# Side-chain chemistry at a Rieske domain interface

How can a small protein complement a surface that mixes positive charges, polar histidines, aromatic rings and nonpolar side chains, many of them on loops? That is the problem posed by this site on a chordate Rieske domain-containing protein.

Target sequence: MDEAVSAAPFPDPRSSAQEAVQVCTEAHLRKEGRWSGQVDGRDVVVFHHQGGSYCMDRICHHAGGPLQDGDIEDIAGHACIVCPWHKIKITLASGESLYRAIDPATIKQRPPKTRWTSKGVKQRMHTAEIRNGNVYVTLSNNEQKVDSDYYYSEEYKKLVSSSKRGTT

Starting minibinder, 71 residues: GRKKMSDKEFKEYMREIKKELKGKKNYDEEYEVYKKFAKEKGISKKDVEYLKDYQEYGEDGVELYSKYLFQ

All structures and outcomes here are computed predictions, untested by experiment. Each mutant of the binder is made from, and compared with, the current lead, which is initially the starting design.

## 1. K25N

Problem: In brief, what is the binding consequence of K25N?

Solution: Reduced predicted binding. Binder loop residue K25 rests against target W85, probably using lysine's long hydrocarbon stem. The shorter, polar asparagine may be unable to do this, although the mutant cannot be placed reliably on the target.

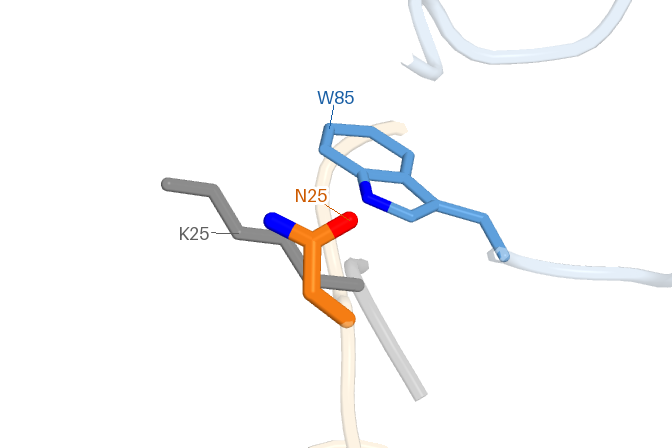
K25N overlaid on the earlier pose beside target W85, with the old side chain gray, the new one orange and the target blue. The close-ups each come from a single predicted structure, whose polar contacts are dashed; the text goes by what most predictions agree on, which may be fewer bonds.

## 2. K24R

Problem: Were the binder to carry K24R, how would it fare?

Solution: Likely worse than the current lead. Binder loop residue K24 hydrogen-bonds to target H86 through its backbone. Arginine keeps both backbone and charge, and the mutant's pose is uncertain, so the contacts leave this decline unexplained.

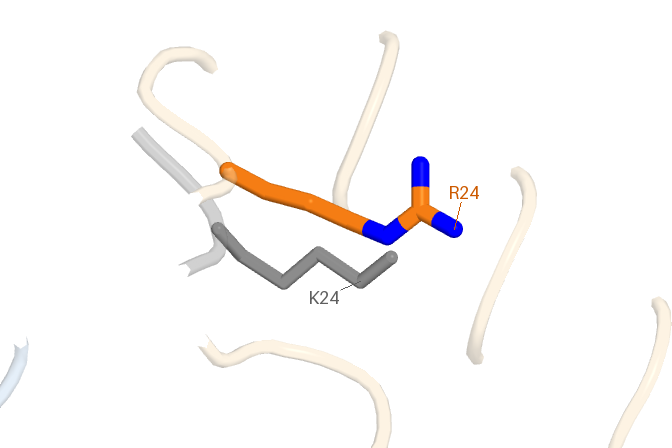
K24R overlaid on the earlier pose, with no target residue near enough to draw.

## 3. E30Q

Problem: Any binding penalty or bonus from E30Q?

Solution: A predicted penalty. E30, in the binder's second helix, lies against target H86 and hydrogen-bonds to it. Glutamine swaps the carboxylate for an amide, which at this length may suit the histidine less well. No dependable pose emerges to confirm that.

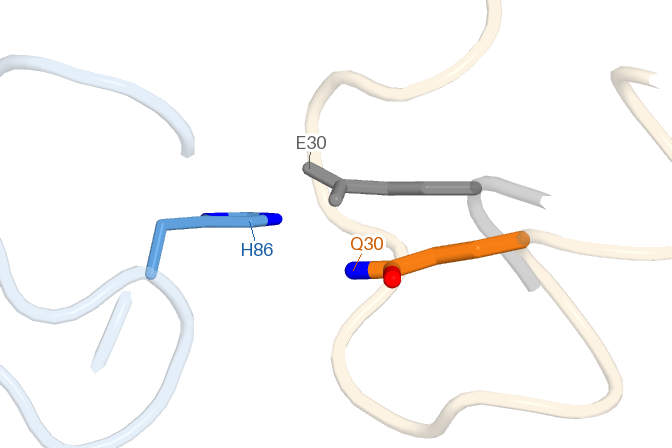
E30Q superimposed on the earlier pose near target H86.

## 4. D60E

Problem: If you tried D60E, what outcome for binding would you anticipate?

Solution: A predicted improvement, making this mutant the current lead. D60, in the binder's fourth helix, touches target Y99. Glutamate keeps that contact and also reaches target K119, packing against it and forming a salt bridge. The extra methylene apparently brings the negative charge within range.

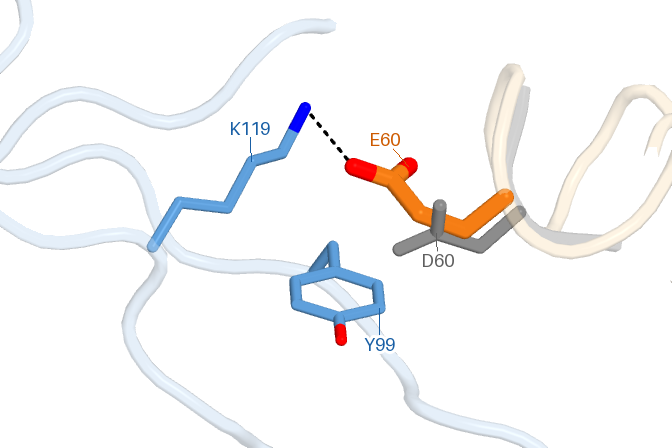
D60E with target Y99 and K119.

## 5. E30N

Problem: How would you summarise the effect of E30N on binding?

Solution: Enhanced binding is predicted, and E30N joins D60E in the current lead. In the D60E model, binder E30 only leans on target H86, whereas asparagine hydrogen-bonds to it. Binder Y68 also regains contact with target I107. Since glutamine fares poorly, removing the charge seems insufficient, and the shorter reach probably matters.

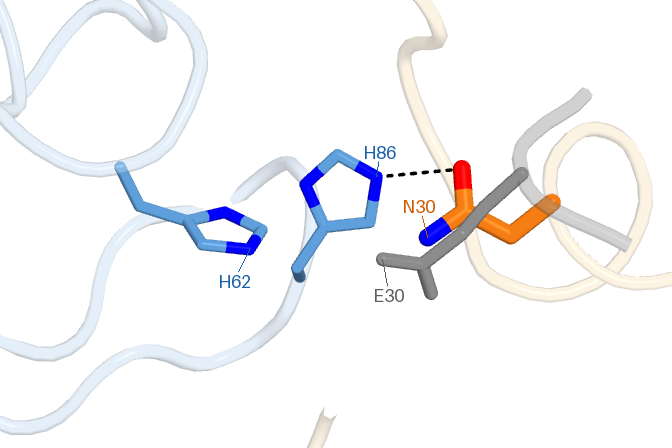
E30N with target H62 and H86.

## 6. E60G

Problem: How would a binder carrying E60G compare with the current lead?

Solution: It is expected to bind far worse. Glycine removes the side chain that touches target Y99 and pairs with target K119, and the model finds no convincing pose. Its flexibility may also loosen the binder's fourth helix.

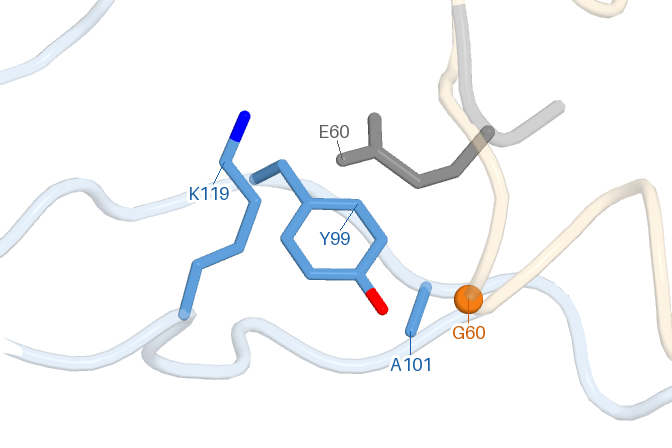
E60G overlaid on the earlier pose with target Y99, A101 and K119.

## 7. K25W

Problem: Does K25W bring a binding bonus, a penalty or neither?

Solution: A large predicted penalty. Tryptophan contacts target W85 as lysine does, but the salt bridge between binder E56 and target R100 disappears. The bulky ring may disturb the fit elsewhere even while keeping its local contact.

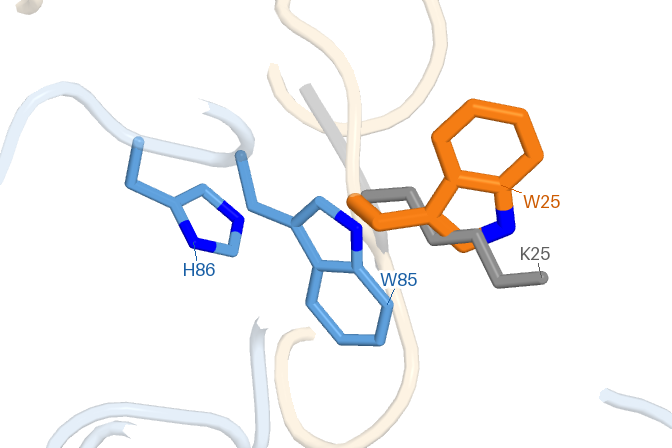
K25W with target W85 and H86.

## 8. E60R

Problem: What would you anticipate for binding if you tried E60R?

Solution: A steep predicted decline. Arginine hydrogen-bonds to target Y99 and lies against target Y99 and K119, but it replaces glutamate's salt bridge with a positive charge beside that lysine. Repulsion plausibly outweighs the added contacts.

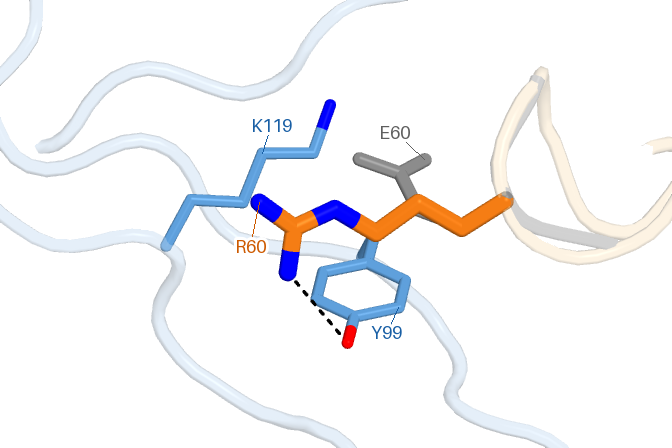
E60R with target Y99 and K119.

## 9. K24V

Problem: In short, what does K24V do to binding?

Solution: It greatly reduces predicted binding. The backbone hydrogen bond to target H86 survives, so the contacts do not explain the loss. Because arginine also falls short, this binder loop may depend on lysine's particular shape.

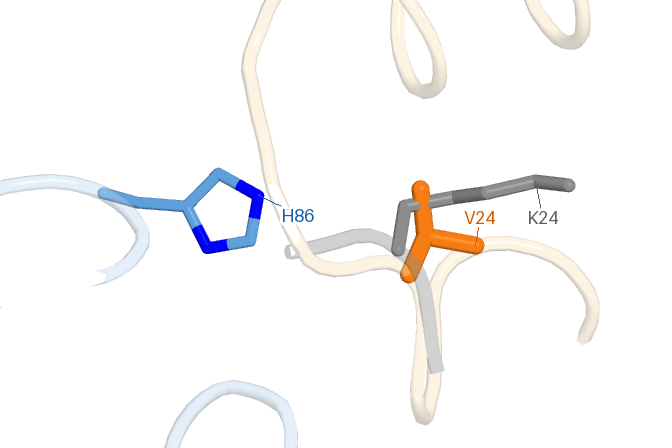
K24V with target H86.

## 10. E56Y

Problem: Were the binder to carry E56Y, how would it fare?

Solution: Worse than the current lead, the model predicts. Binder loop residue E56 forms a salt bridge with target R100, while tyrosine finds no lasting partner. Elsewhere, binder D47 and D53 gain salt bridges to target K108 and R110 respectively, and binder Y65 hydrogen-bonds to target K108. These gains apparently fail to compensate.

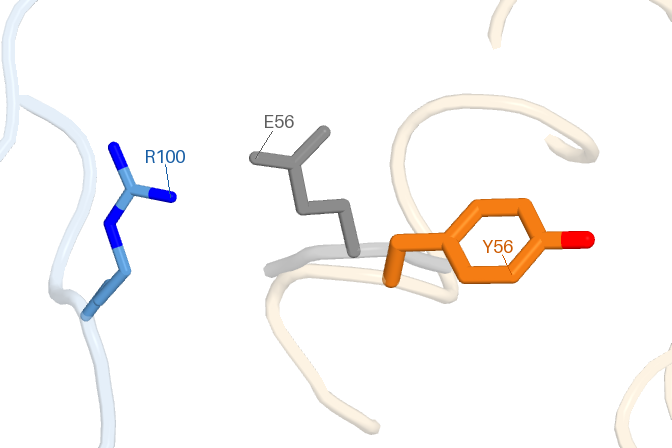
E56Y with target R100.

## 11. N30Q

Problem: Any cost or benefit to binding from N30Q?

Solution: A heavy predicted cost. Binder N30 hydrogen-bonds to target H86, but glutamine merely rests against it. Both carry an amide, so the added methylene probably puts that group out of position.

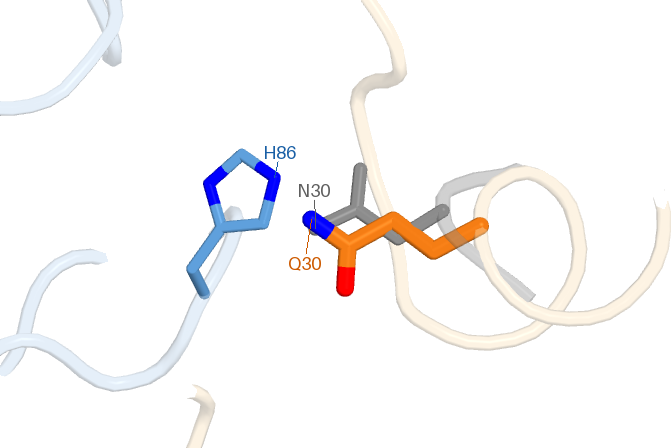
N30Q with target H86.

## 12. A38L and Y50K

Problem: If you tried A38L and Y50K together, what would you anticipate?

Solution: An improvement in predicted binding, and both mutations enter the current lead. Position 38, in the binder's second helix, has no persistent target contact before or after. In its third helix, Y50K gives up packing against target R110. Binder E59 also loses a hydrogen bond to target H62, and binder Y65 loses contact with target I107.

These losses do not explain a gain. Leucine might stabilise the binder's fold, but neither mutation can be credited alone.

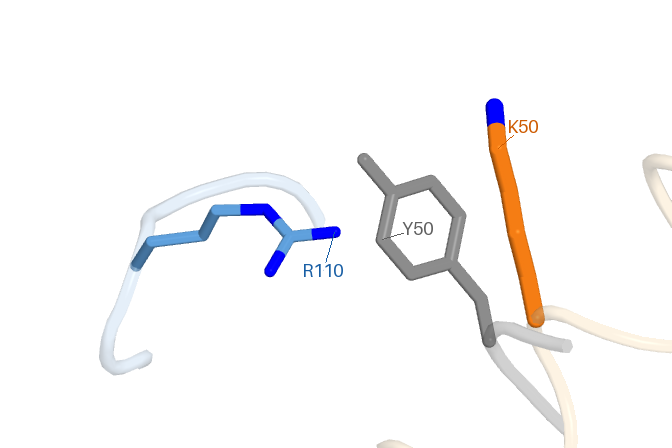
Y50K with target R110.

## 13. N30E

Problem: In brief, what is the binding consequence of N30E?

Solution: Reduced predicted binding. Glutamate hydrogen-bonds to target H86, as asparagine does, and adds packing against it, while binder E59 recovers its bond to target H62. The contacts do not account for the result, but it agrees with the earlier preference for asparagine.

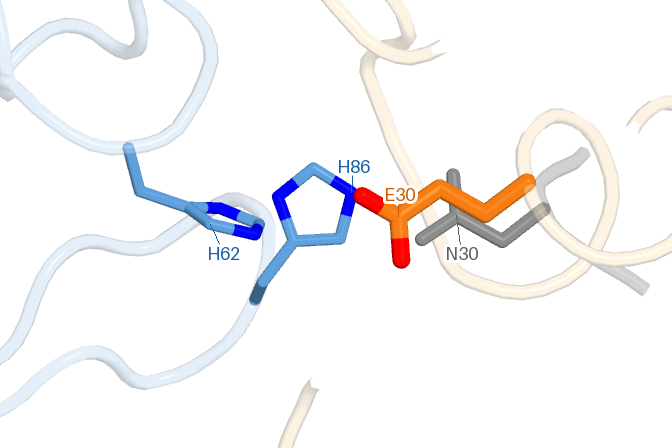
N30E with target H62 and H86.

## 14. Y57N

Problem: How would a binder carrying Y57N compare with the current lead?

Solution: It is predicted to fare far worse. Binder loop residue Y57 nestles against target R100, I102, P112 and T114. Asparagine is probably too small and polar to cover this patch, and the mutant has no trustworthy pose.

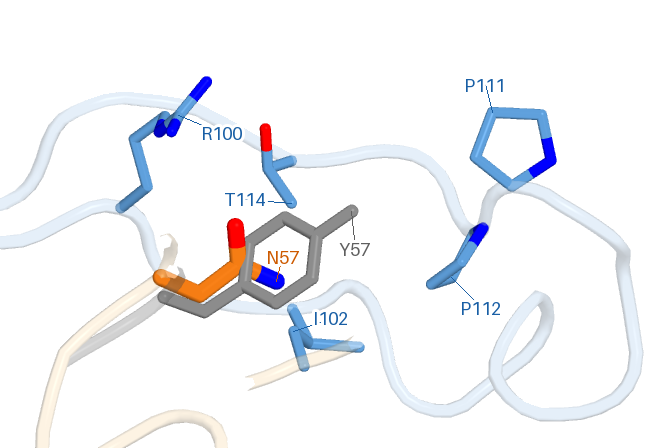
Y57N with target R100, I102, P111, P112 and T114.

## 15. E56D

Problem: Any binding bonus or penalty from E56D?

Solution: A large computed penalty. Aspartate keeps the charge that binder E56 offers target R100 but is one methylene shorter. It may fail to reach the arginine, though the mutant's placement is too uncertain to tell.

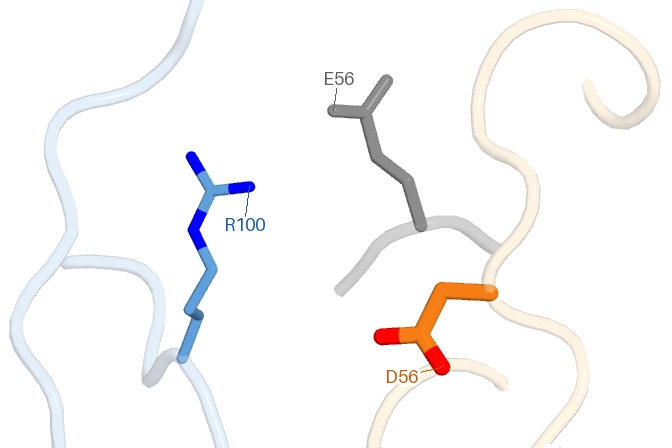
E56D superimposed on the earlier pose near target R100.

## 16. Y57A

Problem: What outcome for binding would you anticipate from Y57A?

Solution: A sharp predicted decline. Alanine removes the ring that covers target R100, I102, P112 and T114, leaving no well-defined pose. A small nonpolar side chain seems no more able to replace tyrosine than a small polar one.

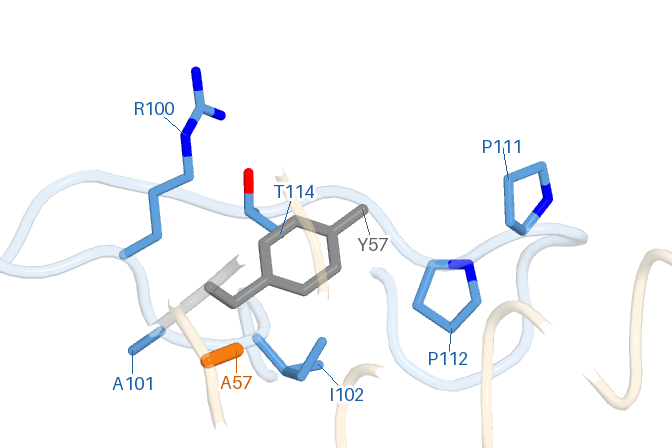
Y57A with target R100, A101, I102, P111, P112 and T114.

## 17. E60R alongside L38 and K50

Problem: How would you summarise the effect of E60R now that the current lead carries A38L and Y50K?

Solution: Greatly reduced predicted binding again. Binder E60 contacts target Y99 and K119 and pairs with the lysine's charge. This time the arginine mutant cannot be placed with confidence, and charge reversal remains the likely cause.

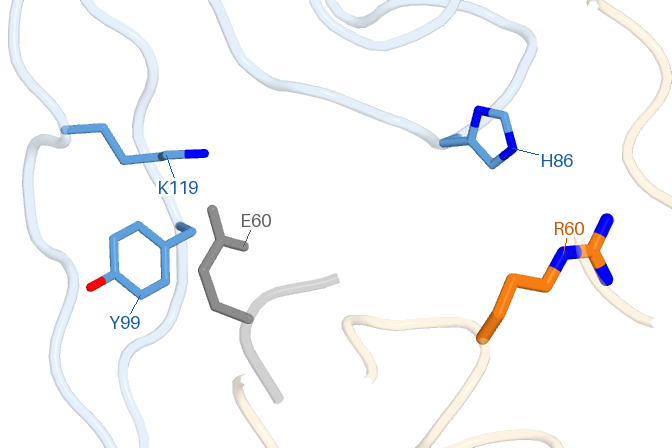
E60R overlaid on the earlier pose with target H86, Y99 and K119.

## 18. G23I and Y54F

Problem: Were the binder to carry both G23I and Y54F, how would it fare?

Solution: Far worse than the current lead, by prediction. Binder loop residue G23 makes a backbone-to-backbone hydrogen bond with target A63. Y54, in the binder's third helix, sits against target I102 and I107 and hydrogen-bonds to the latter's backbone. Neither replacement holds a stable contact. The binder shifts, its Y27 loses a hydrogen bond to the target H86 backbone, and its E60 stops packing against target K119.

Isoleucine may restrict the loop, and phenylalanine lacks tyrosine's hydroxyl, but their effects cannot be separated here.

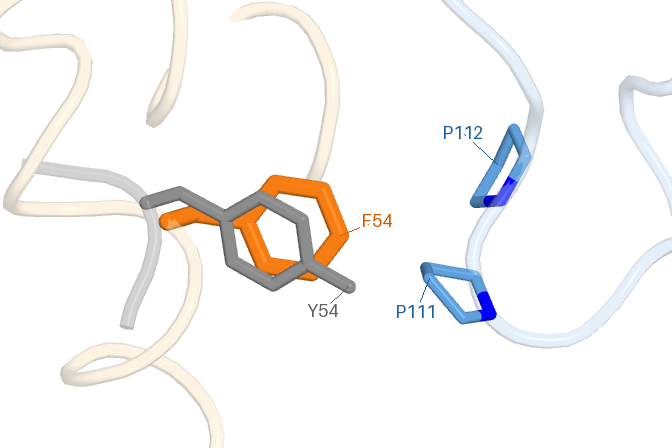
Y54F with target P111 and P112, the old binder overlaid on the new pose.

## 19. Y57R

Problem: Does Y57R bring a binding penalty, a bonus or neither?

Solution: A large predicted penalty. Arginine replaces the ring lying on target R100, I102, P112 and T114, and no reliable pose results. Length alone seems a poor substitute for an aromatic face, and the positive charge may repel target R100.

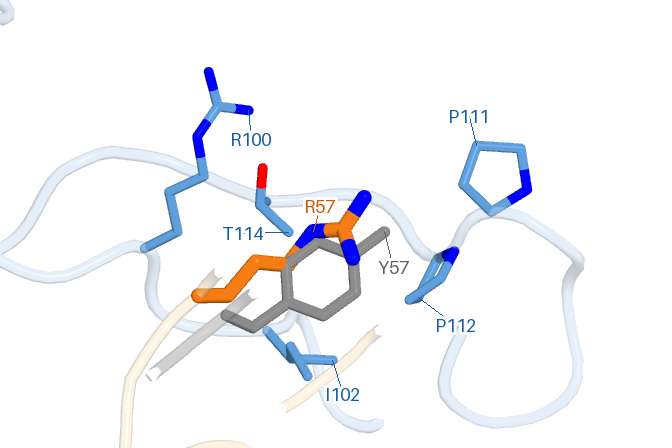
Y57R with target R100, I102, P111, P112 and T114.

## What this target wants from a binder

The best design overall is mutant 12, which carries E30N, A38L, Y50K and D60E and is predicted to bind far better than the start.

Final sequence: GRKKMSDKEFKEYMREIKKELKGKKNYDENYEVYKKFLKEKGISKKDVEKLKDYQEYGEEGVELYSKYLFQ

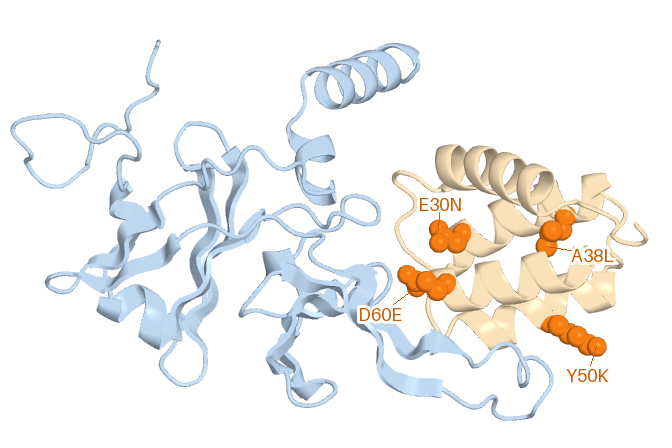
The final complex, with the target pale blue, the binder pale orange and side chains that differ from the start as orange spheres.

The predictions favor glutamate at binder positions 56 and 60, facing target R100 and K119. Reach appears to matter along with charge, since aspartate does worse at both. Tyrosine at 56 and glycine or arginine at 60 are also disfavored.

Around target I102 and I107, the models favor aromatic and nonpolar packing. Binder Y57 far outperforms asparagine, alanine and arginine. Binder Y54, L64 and Y68 extend this surface, and binder D53 pairs with target R110, though no mutant isolates their contributions. Binder L38 and K50 are supported only as a pair.

Near target W85 and H86, the predictions favor asparagine at binder position 30 over the longer glutamate or glutamine. They also favor leaving the binder's neighbouring loop intact, with G23, K24 and N26 bonding through their backbones and K25 lying against target W85. In these models, the mutations to avoid there are arginine or valine at 24, asparagine or tryptophan at 25, and G23I combined with Y54F.